# Designing a minibinder for a DUF6950 protein

The target, a DUF6950 domain-containing protein from Salipiger marinus (possibly one domain of it): MSPAEVLRVADVIFSAPPPRGWLDCALAVDQVLRALTGRSALGDLAGAYATPAQARRLIRRGGGAVLFRAGVMRAGMVPCGPVPGAVGFTPEGRWGFAVAICAGPGVWLVPVHRGFAVRPDMDSCWRFAEWA

The starting binder, 87 residues long: DDIFDQLFRLLQRLMPLLAKSGEEEVVFEDPDEPFDEDSLEEAMKEFKKFLRKFKKNRGNDEFTEDDKKLMKALMKFRRFLLRFMEQ

Predicted complex (target, then binder):
């Protein structure tokens, strides 16, 4: 898959207003991952909270990082460098964490309300092995 | 020339400069505005204007306000183009 394909798919999916706002960043990234690969990895994280209070409790306990790692490992993803279609987690950002999809080296797409932010890096990077 | 290829190449060149400047991210969030023909024409004009500025300024290695404006103009243009192609 190419950087342009990732950007195109992410632009479509991240432009739709999510029902819970930024709380759906894991869901939105998982939707892009599914559109690109046909496989899902972030359902446990996306489903771990339904309200801002639940999300804040998860973040305070470090549970977001734990659920992200468990999800990518259960899905059979492997650690990698930043390549198109990789997903990443960082324990920082507006609400204490962010989830992103990689378009290529130095270009990470983080969902926002109606669009995305671009970051140069994330704290972790995982992909499906067949996309190596 | 796919516009998303051009966008990626621009982002890949500019994001290391953003990191040097201490800024963490660039946000591309669109307002909930209806599409119209005047908006597409304005987006095209803005894109061409900032593309010319980008070509003039790429002799330095600093992330500038013109670089930020160019990135935003490119994202605005691709958004109107995609909406036009869909309906």
């Amino acid at each position: 898959m190419s950087p342009a394909e990732v950007l195109r798919v992410a632009d479509v999916i991240f432009s739709a207003p999510p029902p819970r706002g930024w709380l759906d960043c894991a869901l939105a990234v998982d939707q892009v991952l599914r559109a690109l690969t046909g496989r899902s990895a972030l359902g446990d994280l996306a489903g771990a909270y339904a309200t801002p209070a639940q999300a804040r409790r998860l973040i305070r306990r470090g549970g977001g990082a734990v659920l992200f790692r468990a999800g990518v490992m259960r899905a059979g993803m492997v650690p990698c460098g930043p390549v198109p279609g990789a997903v990443g987690f960082t324990p920082e950002g507006r609400w204490g964490f962010a989830v992103a999809i990689c378009a290529g080296p130095g270009v990470w797409l983080v969902p926002v309300h109606r669009g995305f932010a671009v970051r140069p890096d994330m704290d972790s990077c995982w992909r499906f092995a067949e996309w190596a | 020339d796919d516009i998303f290829d051009q966008l990626f190449r621009l982002l890949q060149r500019l994001m290391p400069l953003l990191a040097k400047s201490g800024e963490e991210e660039v946000v591309f969030e669109d307002p909930d505005e209806p599409f119209d023909e005047d908006s597409l024409e304005e987006a095209m004009k803005e894109f061409k204007k900032f593309l010319r500025k980008f070509k003039k300024n790429r002799g330095n290695d600093e992330f500038t306000e013109d670089d930020k404006k160019l990135m935003k103009a490119l994202m605005k243009f691709r958004r109107f183009l995609l909406r036009f192609m869909e309906q």

The site combines a target helix, carrying nonpolar P3, A4 and L7 beside charged R8 and D11, with strands and loops that include V107 and the stretch from R114 to P120. Binder helices 1 and 3 lie against this surface, while binder strand 1 pairs with the backbone of target F116 and V118.

All structures and binding effects here are model predictions, and experiments might show something different. Each design is made from the best design so far and compared with it.

## 1. E25F/F28R

E25F/F28R is disfavored by the calculation. Originally, binder loop residue E25 forms a salt bridge with target R119, and strand residue F28 rests against target F116 and V118. The variant cannot be placed reliably, but removing a charge pair and putting arginine on a nonpolar patch are both plausible costs.

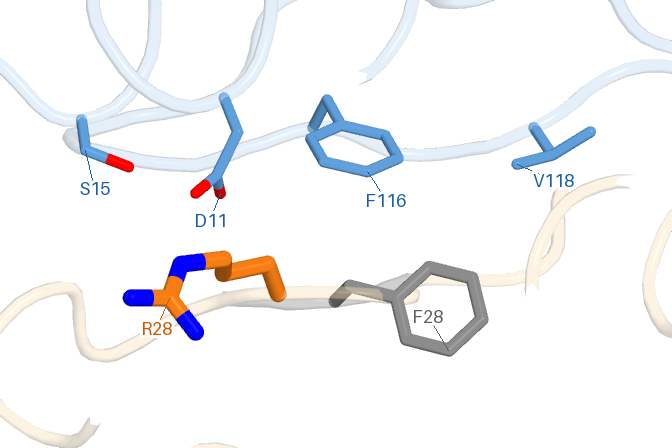
F28R beside target F116 and V118, with the old side chain gray, the new one orange and target residues blue. The close-ups each come from a single predicted structure, whose polar contacts are dashed; a bond that most other predictions lack is treated as absent in the text.

## 2. F8Y/M15R

F8Y/M15R gives a poorer predicted binder. In binder helix 1, F8 nestles among target P3, L7, A103, G104 and V107, while M15 lies across target V118, R119 and P120. The new contacts are uncertain. A hydroxyl may suit the first patch poorly, and arginine may be repelled by target R119.

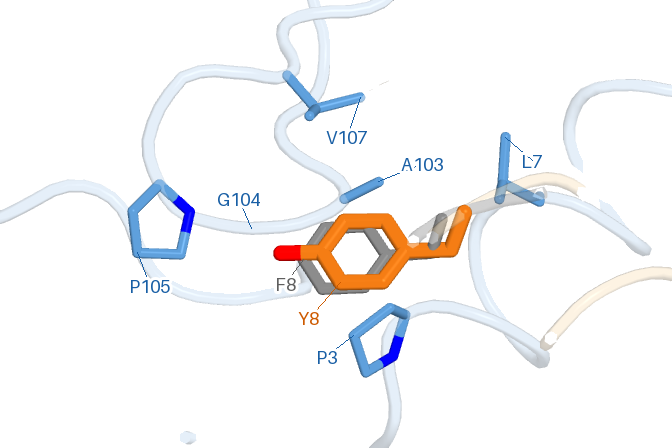
F8Y among target P3, L7, A103, G104 and V107.

## 3. E25L/F28I/R78N

E25L/F28I/R78N is a predicted loss. It removes the charges that pair binder E25 with target R119 and binder R78, in helix 3, with target D11, along with the aromatic ring at position 28. No dependable arrangement emerges, and the three effects cannot be separated.

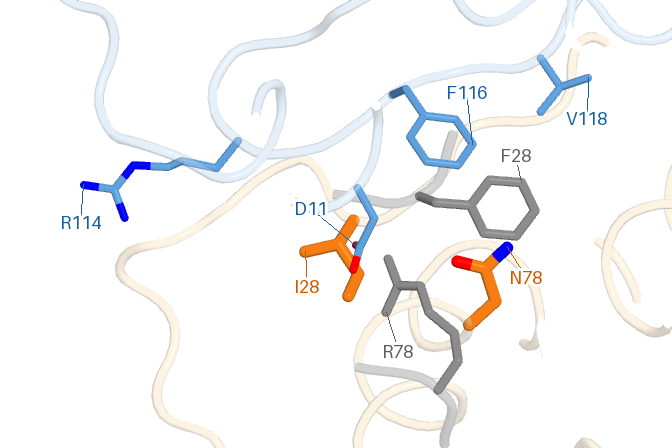
F28I and R78N with target D11, R114, F116 and V118.

## 4. M15D/E25Y/E29R

M15D/E25Y/E29R is strongly disfavored by the calculation. Binder loop residue E29 originally hydrogen-bonds to the backbone of target H113 and R114, where a positive replacement may be unwelcome. The binder also gives up the nonpolar side chain of M15 and the charge of E25, and its placement becomes uncertain.

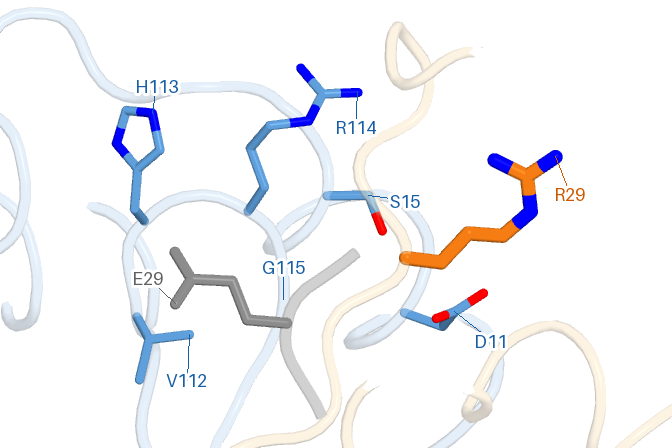
E29R near target V112, H113 and R114, with the variant superimposed on the earlier pose.

## 5. M15S/V26T/P31D

The calculation disfavors M15S/V26T/P31D. Binder S15 hydrogen-bonds to the backbone of target G106, but no longer covers target V118 to P120. Binder T26 loses the backbone hydrogen bond to target V118, and loop position 31, previously just grazing target R114, has no lasting contact. The new polar bond seems too little to offset the lost packing and strand pairing.

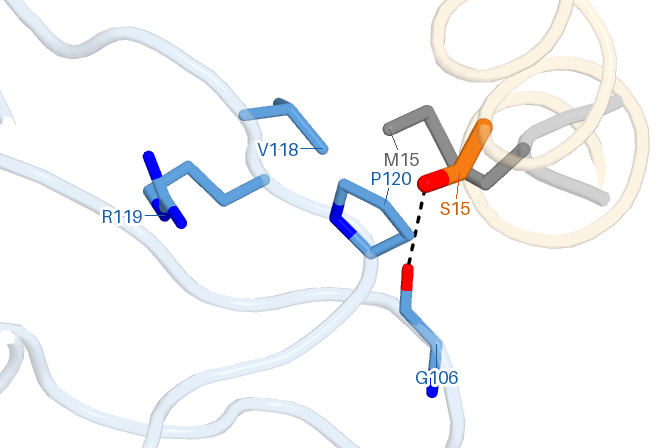
M15S with target G106, V118, R119 and P120.

## 6. F8V/Q12Y/E29D

F8V/Q12Y/E29D brings a large predicted loss. Valine is probably too small for the patch that binder F8 covers. The other changes replace binder Q12, which hydrogen-bonds to the backbone of target P105, and shorten the side chain that reaches target H113 and R114. With no trustworthy model of the complex, the cause remains open.

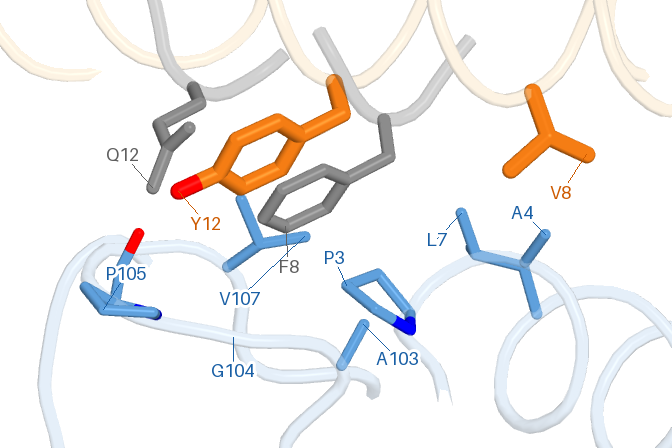
F8V and Q12Y near target P3, L7, P105 and V107, with the variant superimposed on the earlier pose.

## 7. R78F/M85E

R78F/M85E is favored by the calculation, and both helix 3 changes are carried forward. Binder position 78 gives up its salt bridge with target D11, and the phenylalanine has no consistent partner in this model. Position 85, previously free, now pairs with target R8. Binder A19 and L82 gain packing while F4, L7 and L11 lose some, so the benefit may reflect the new charge pair, a shifted fit or both.

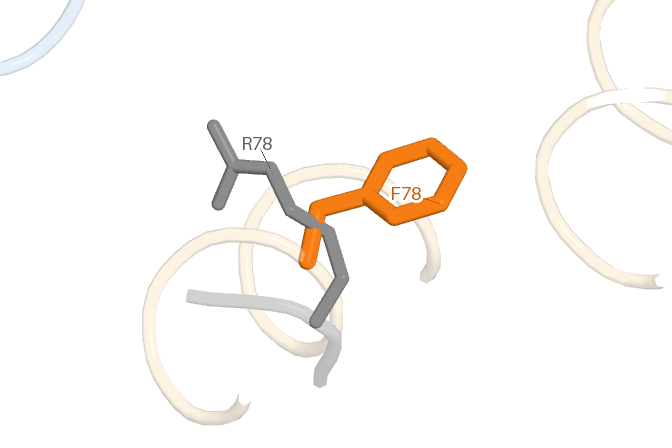
R78F, with the old binder superimposed on the new pose and no target residue near enough to draw.

## 8. E23L/E24K/V26L

E23L/E24K/V26L makes a poorer predicted binder. Binder loop residue E24 sits near the like charge of target E92 but pairs with target R119, whereas K24 only brushes them. Binder L26 retains the backbone bond to target V118, and position 23 stays out of contact. Binder M75 and L82 lose packing against target F116 and R8, respectively, though other contacts form. No single cause stands out.

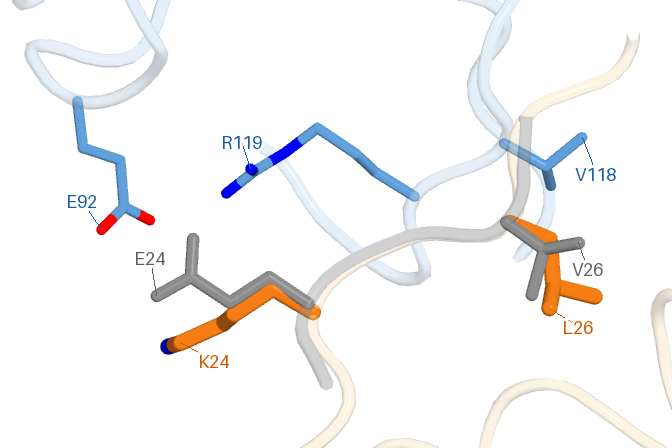
E24K and V26L with target E92, V118 and R119.

## 9. D30P/F50W/L51N

D30P/F50W/L51N produces a large predicted gain and becomes the best design so far. Binder D30 only skims target R114, whereas P30 fits against target S15, R114 and G115. Proline offers a nonpolar ring and restricts the backbone, which may hold this loop in a useful shape. Binder M75 and R79 also gain contact with target L7 and F116, respectively.

Positions 50 and 51, in binder helix 2, make no stable contact before or after. They could still act through the fold, so proline cannot take sole credit.

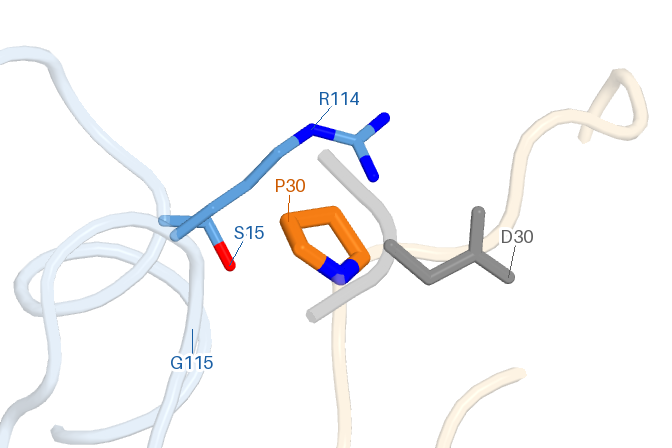
D30P beside target S15, R114 and G115.

## 10. E25Y/R83Y

E25Y/R83Y leaves predicted binding about the same and is not kept. Binder Y25 still lies against target A117 and R119, but the salt bridges to target R94 and R119 disappear, as does that between binder R83 and target D11. New contacts, binder F78 with target A4 and binder E86 with target R8, may compensate.

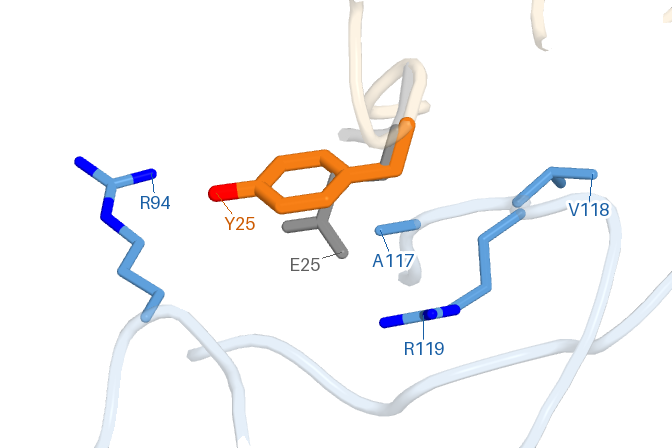
E25Y with target R94, A117, V118 and R119.

## 11. Q12H/L18E/E24W

The calculation strongly disfavors Q12H/L18E/E24W. Binder H12 preserves the bond to target P105, but E18 loses leucine's light contact with target V118 and P120. Binder W24 settles against target R94, where glutamate had grazed target R119 and P120. The indirect effects may matter more: binder A19 leaves target P120, and binder V26 loses its backbone bond to target V118.

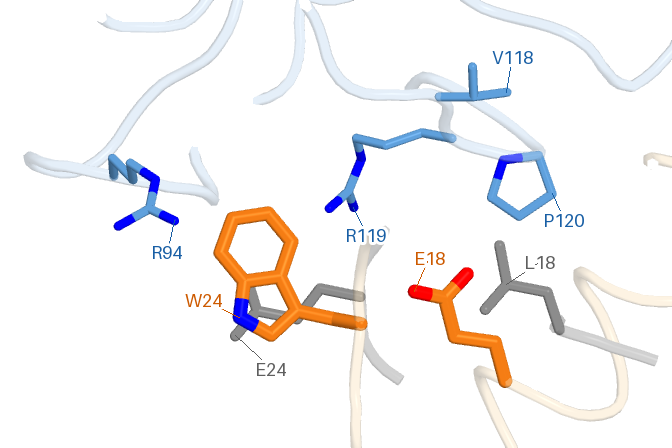
E24W and L18E with target R94, V118, R119 and P120.

## 12. M15W/F28Y/E29I

M15W/F28Y/E29I is a much poorer predicted binder. Of methionine's partners, binder W15 retains only target P120. Binder Y28 loses both the backbone bond to target F116 and the packing against target F116 and V118, while I29 cannot keep glutamate's salt bridge with target R114. The strand and adjoining loop appear to disengage, though no one change can be blamed.

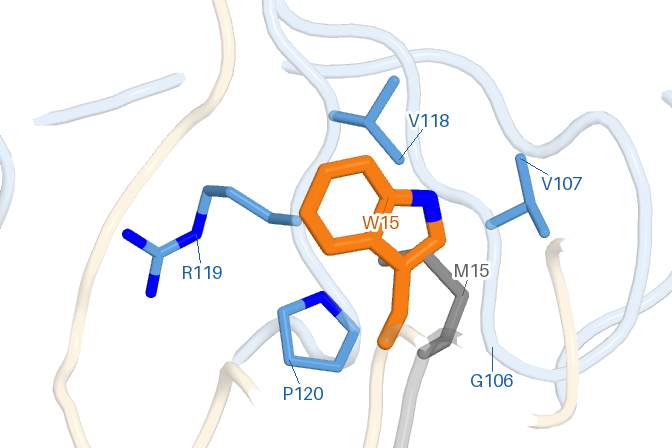
M15W with target V107, V118, R119 and P120.

## 13. A19V/E24V/E29W

A19V/E24V/E29W leads to a large predicted loss. Beforehand, binder A19 sits against target P120, binder E24 lies at the interface's edge, and binder E29 pairs with target R114. The variant has no reliable placement, so crowding at position 19 and the missing charge at 29 are only candidate explanations.

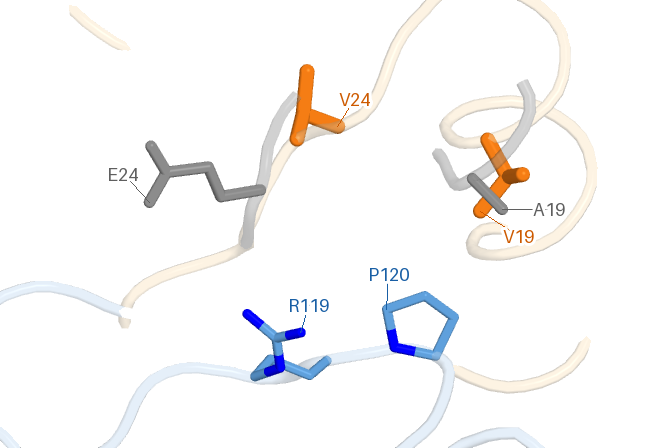
E24V and A19V beside target R119 and P120.

## 14. F8Q/F28W/F78W

F8Q/F28W/F78W is heavily disfavored by the calculation. All three binder phenylalanines touch nonpolar surface in the best design so far, with F78 now against target L7. Glutamine is probably too polar for its patch, and the tryptophans may be too bulky, but the modelled complex is too uncertain to tell.

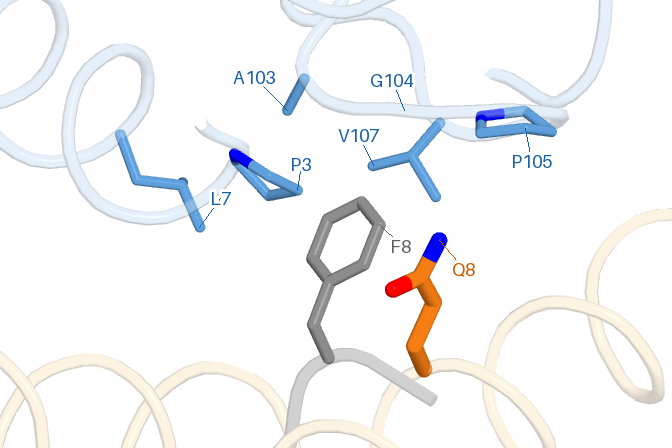
F8Q among target P3, L7, A103, G104 and V107.

## 15. M15W/V26I/E85D

With M15W/V26I/E85D, the result is a predicted loss. Binder W15 touches target V118 and P120 but no longer R119, and binder I26 loses the backbone bond to target V118. Binder E85 has no persistent partner by this stage, and D85 merely brushes target R8. Both designs containing W15 fare poorly, hinting that flexible methionine fits better, although neither isolates that change.

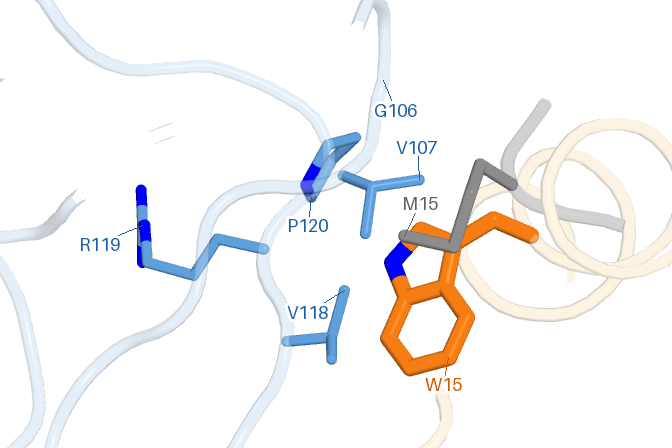
M15W near target G106, V107, V118, R119 and P120.

## 16. F8L/R13E/A43S

F8L/R13E/A43S yields a poorer predicted binder. Binder L8 reaches only target P3, giving up target L7, A103, G104 and V107. Binder positions 13 and 43 stay off the interface, making the lost ring the likeliest cause. Being nonpolar seems insufficient at position 8, where size and shape probably count too.

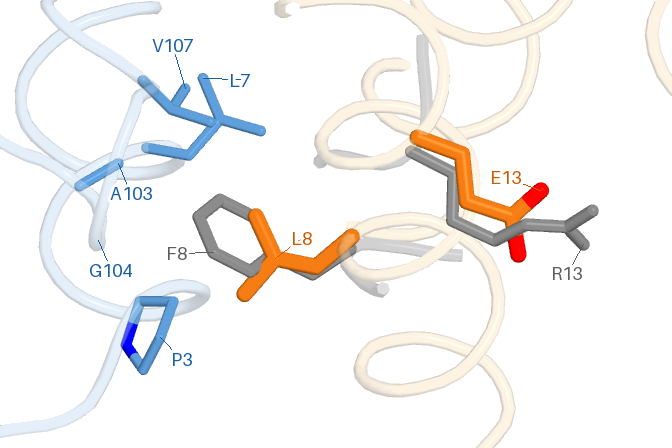
F8L and R13E with target P3, L7, A103, G104 and V107.

## 17. L17K/E24K/R79L

L17K/E24K/R79L is a better predicted binder, and all three changes are carried forward. In binder helix 3, L79 keeps arginine's packing against target D11 and F116 without the salt bridge. Position 17 remains out of contact, and 24 remains peripheral.

Binder L18, F78 and E86 gain contact with target P120, A4 and R8, respectively, while binder L82 leaves target A4. Leucine may let the helices settle more closely, but its contribution is not isolated. E24K also appears in the disfavored design 8, a reminder to judge a change together with its companions.

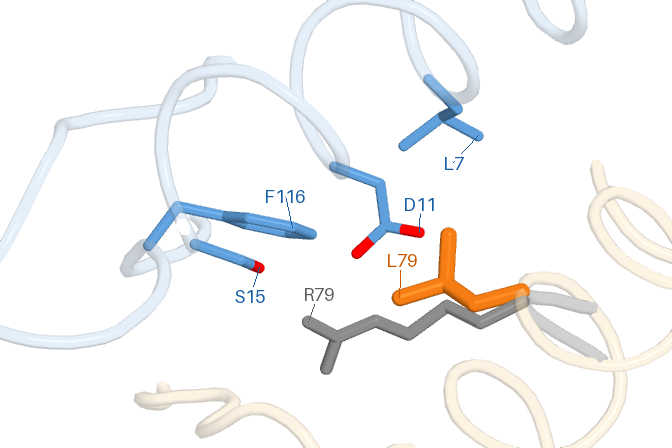
R79L with target L7, D11, S15 and F116.

## 18. V26L/P31V

V26L/P31V is roughly neutral in the calculation and is not adopted. Binder L26 keeps the backbone bond to target V118, and position 31 loses only a glancing contact with target R114. A main-chain bond can tolerate a new side chain, though here it survives in the leucine designs and not in those with threonine or isoleucine.

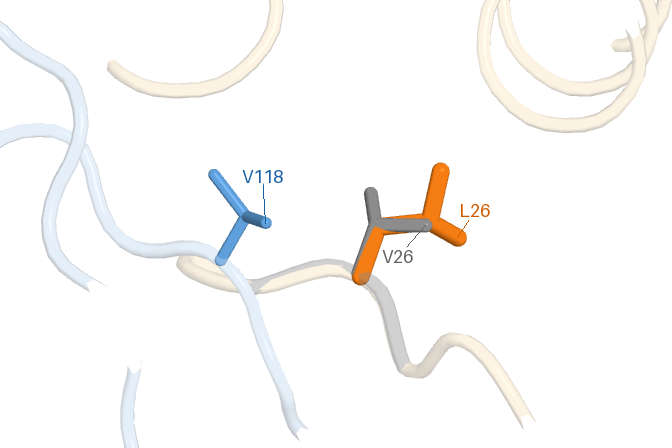
V26L beside target V118.

## 19. P30L/L82E/R83K

P30L/L82E/R83K causes a large predicted loss. Binder L30 still holds target R114 but loses target S15. In helix 3, binder L82 had covered target L7 and R8, whereas E82 lies near the negative target D11. Binder K83 loses arginine's salt bridge with that aspartate and approaches the positive target R114. Repulsion and lost packing probably both contribute.

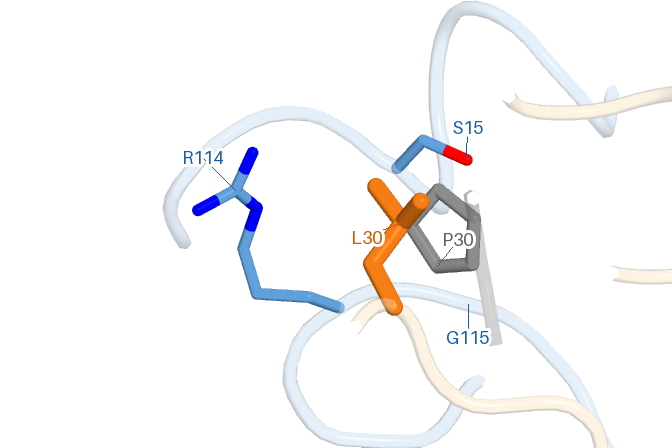
P30L beside target S15, R114 and G115.

## The final design and what the target wants

Design 17 is the best overall and a far better predicted binder than the start, with a confidently modelled interface. It carries L17K/E24K/D30P/F50W/L51N/R78F/R79L/M85E.

Its sequence: DDIFDQLFRLLQRLMPKLAKSGEKEVVFEPPDEPFDEDSLEEAMKEFKKWNRKFKKNRGNDEFTEDDKKLMKALMKFFLFLLRFEEQ

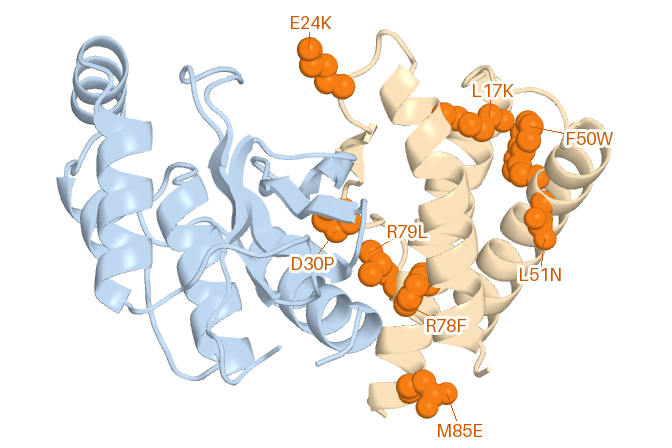
The final complex, with the target pale blue, the binder pale orange and side chains that differ from the start as orange spheres.

Because every design combines changes, preferences at single positions are inferences. On binder helix 1, the predictions favor phenylalanine at 8 for the patch around target L7 and V107, and methionine at 15 across target V118 to P120. Binder L18 and A19 add contact with target P120, and binder Q12 bonds to the backbone of target P105.

Along the binder strand, they favor intact backbone pairing from positions 26 and 28 to target V118 and F116, with valine or leucine at 26 and phenylalanine at 28. In the following loop, they favor retaining glutamate at 29 and placing proline at 30, against target S15 and R114.

On binder helix 3, they favor a nonpolar face of M75, F78, L79 and L82, bordered by R83 and E86 pairing with target D11 and R8. Individual salt bridges appear replaceable when other contacts form. The predictions argue against smaller or more polar residues at binder positions 8 and 15, tryptophan at 15, disrupted strand pairing, and like charges beside target D11 or R114.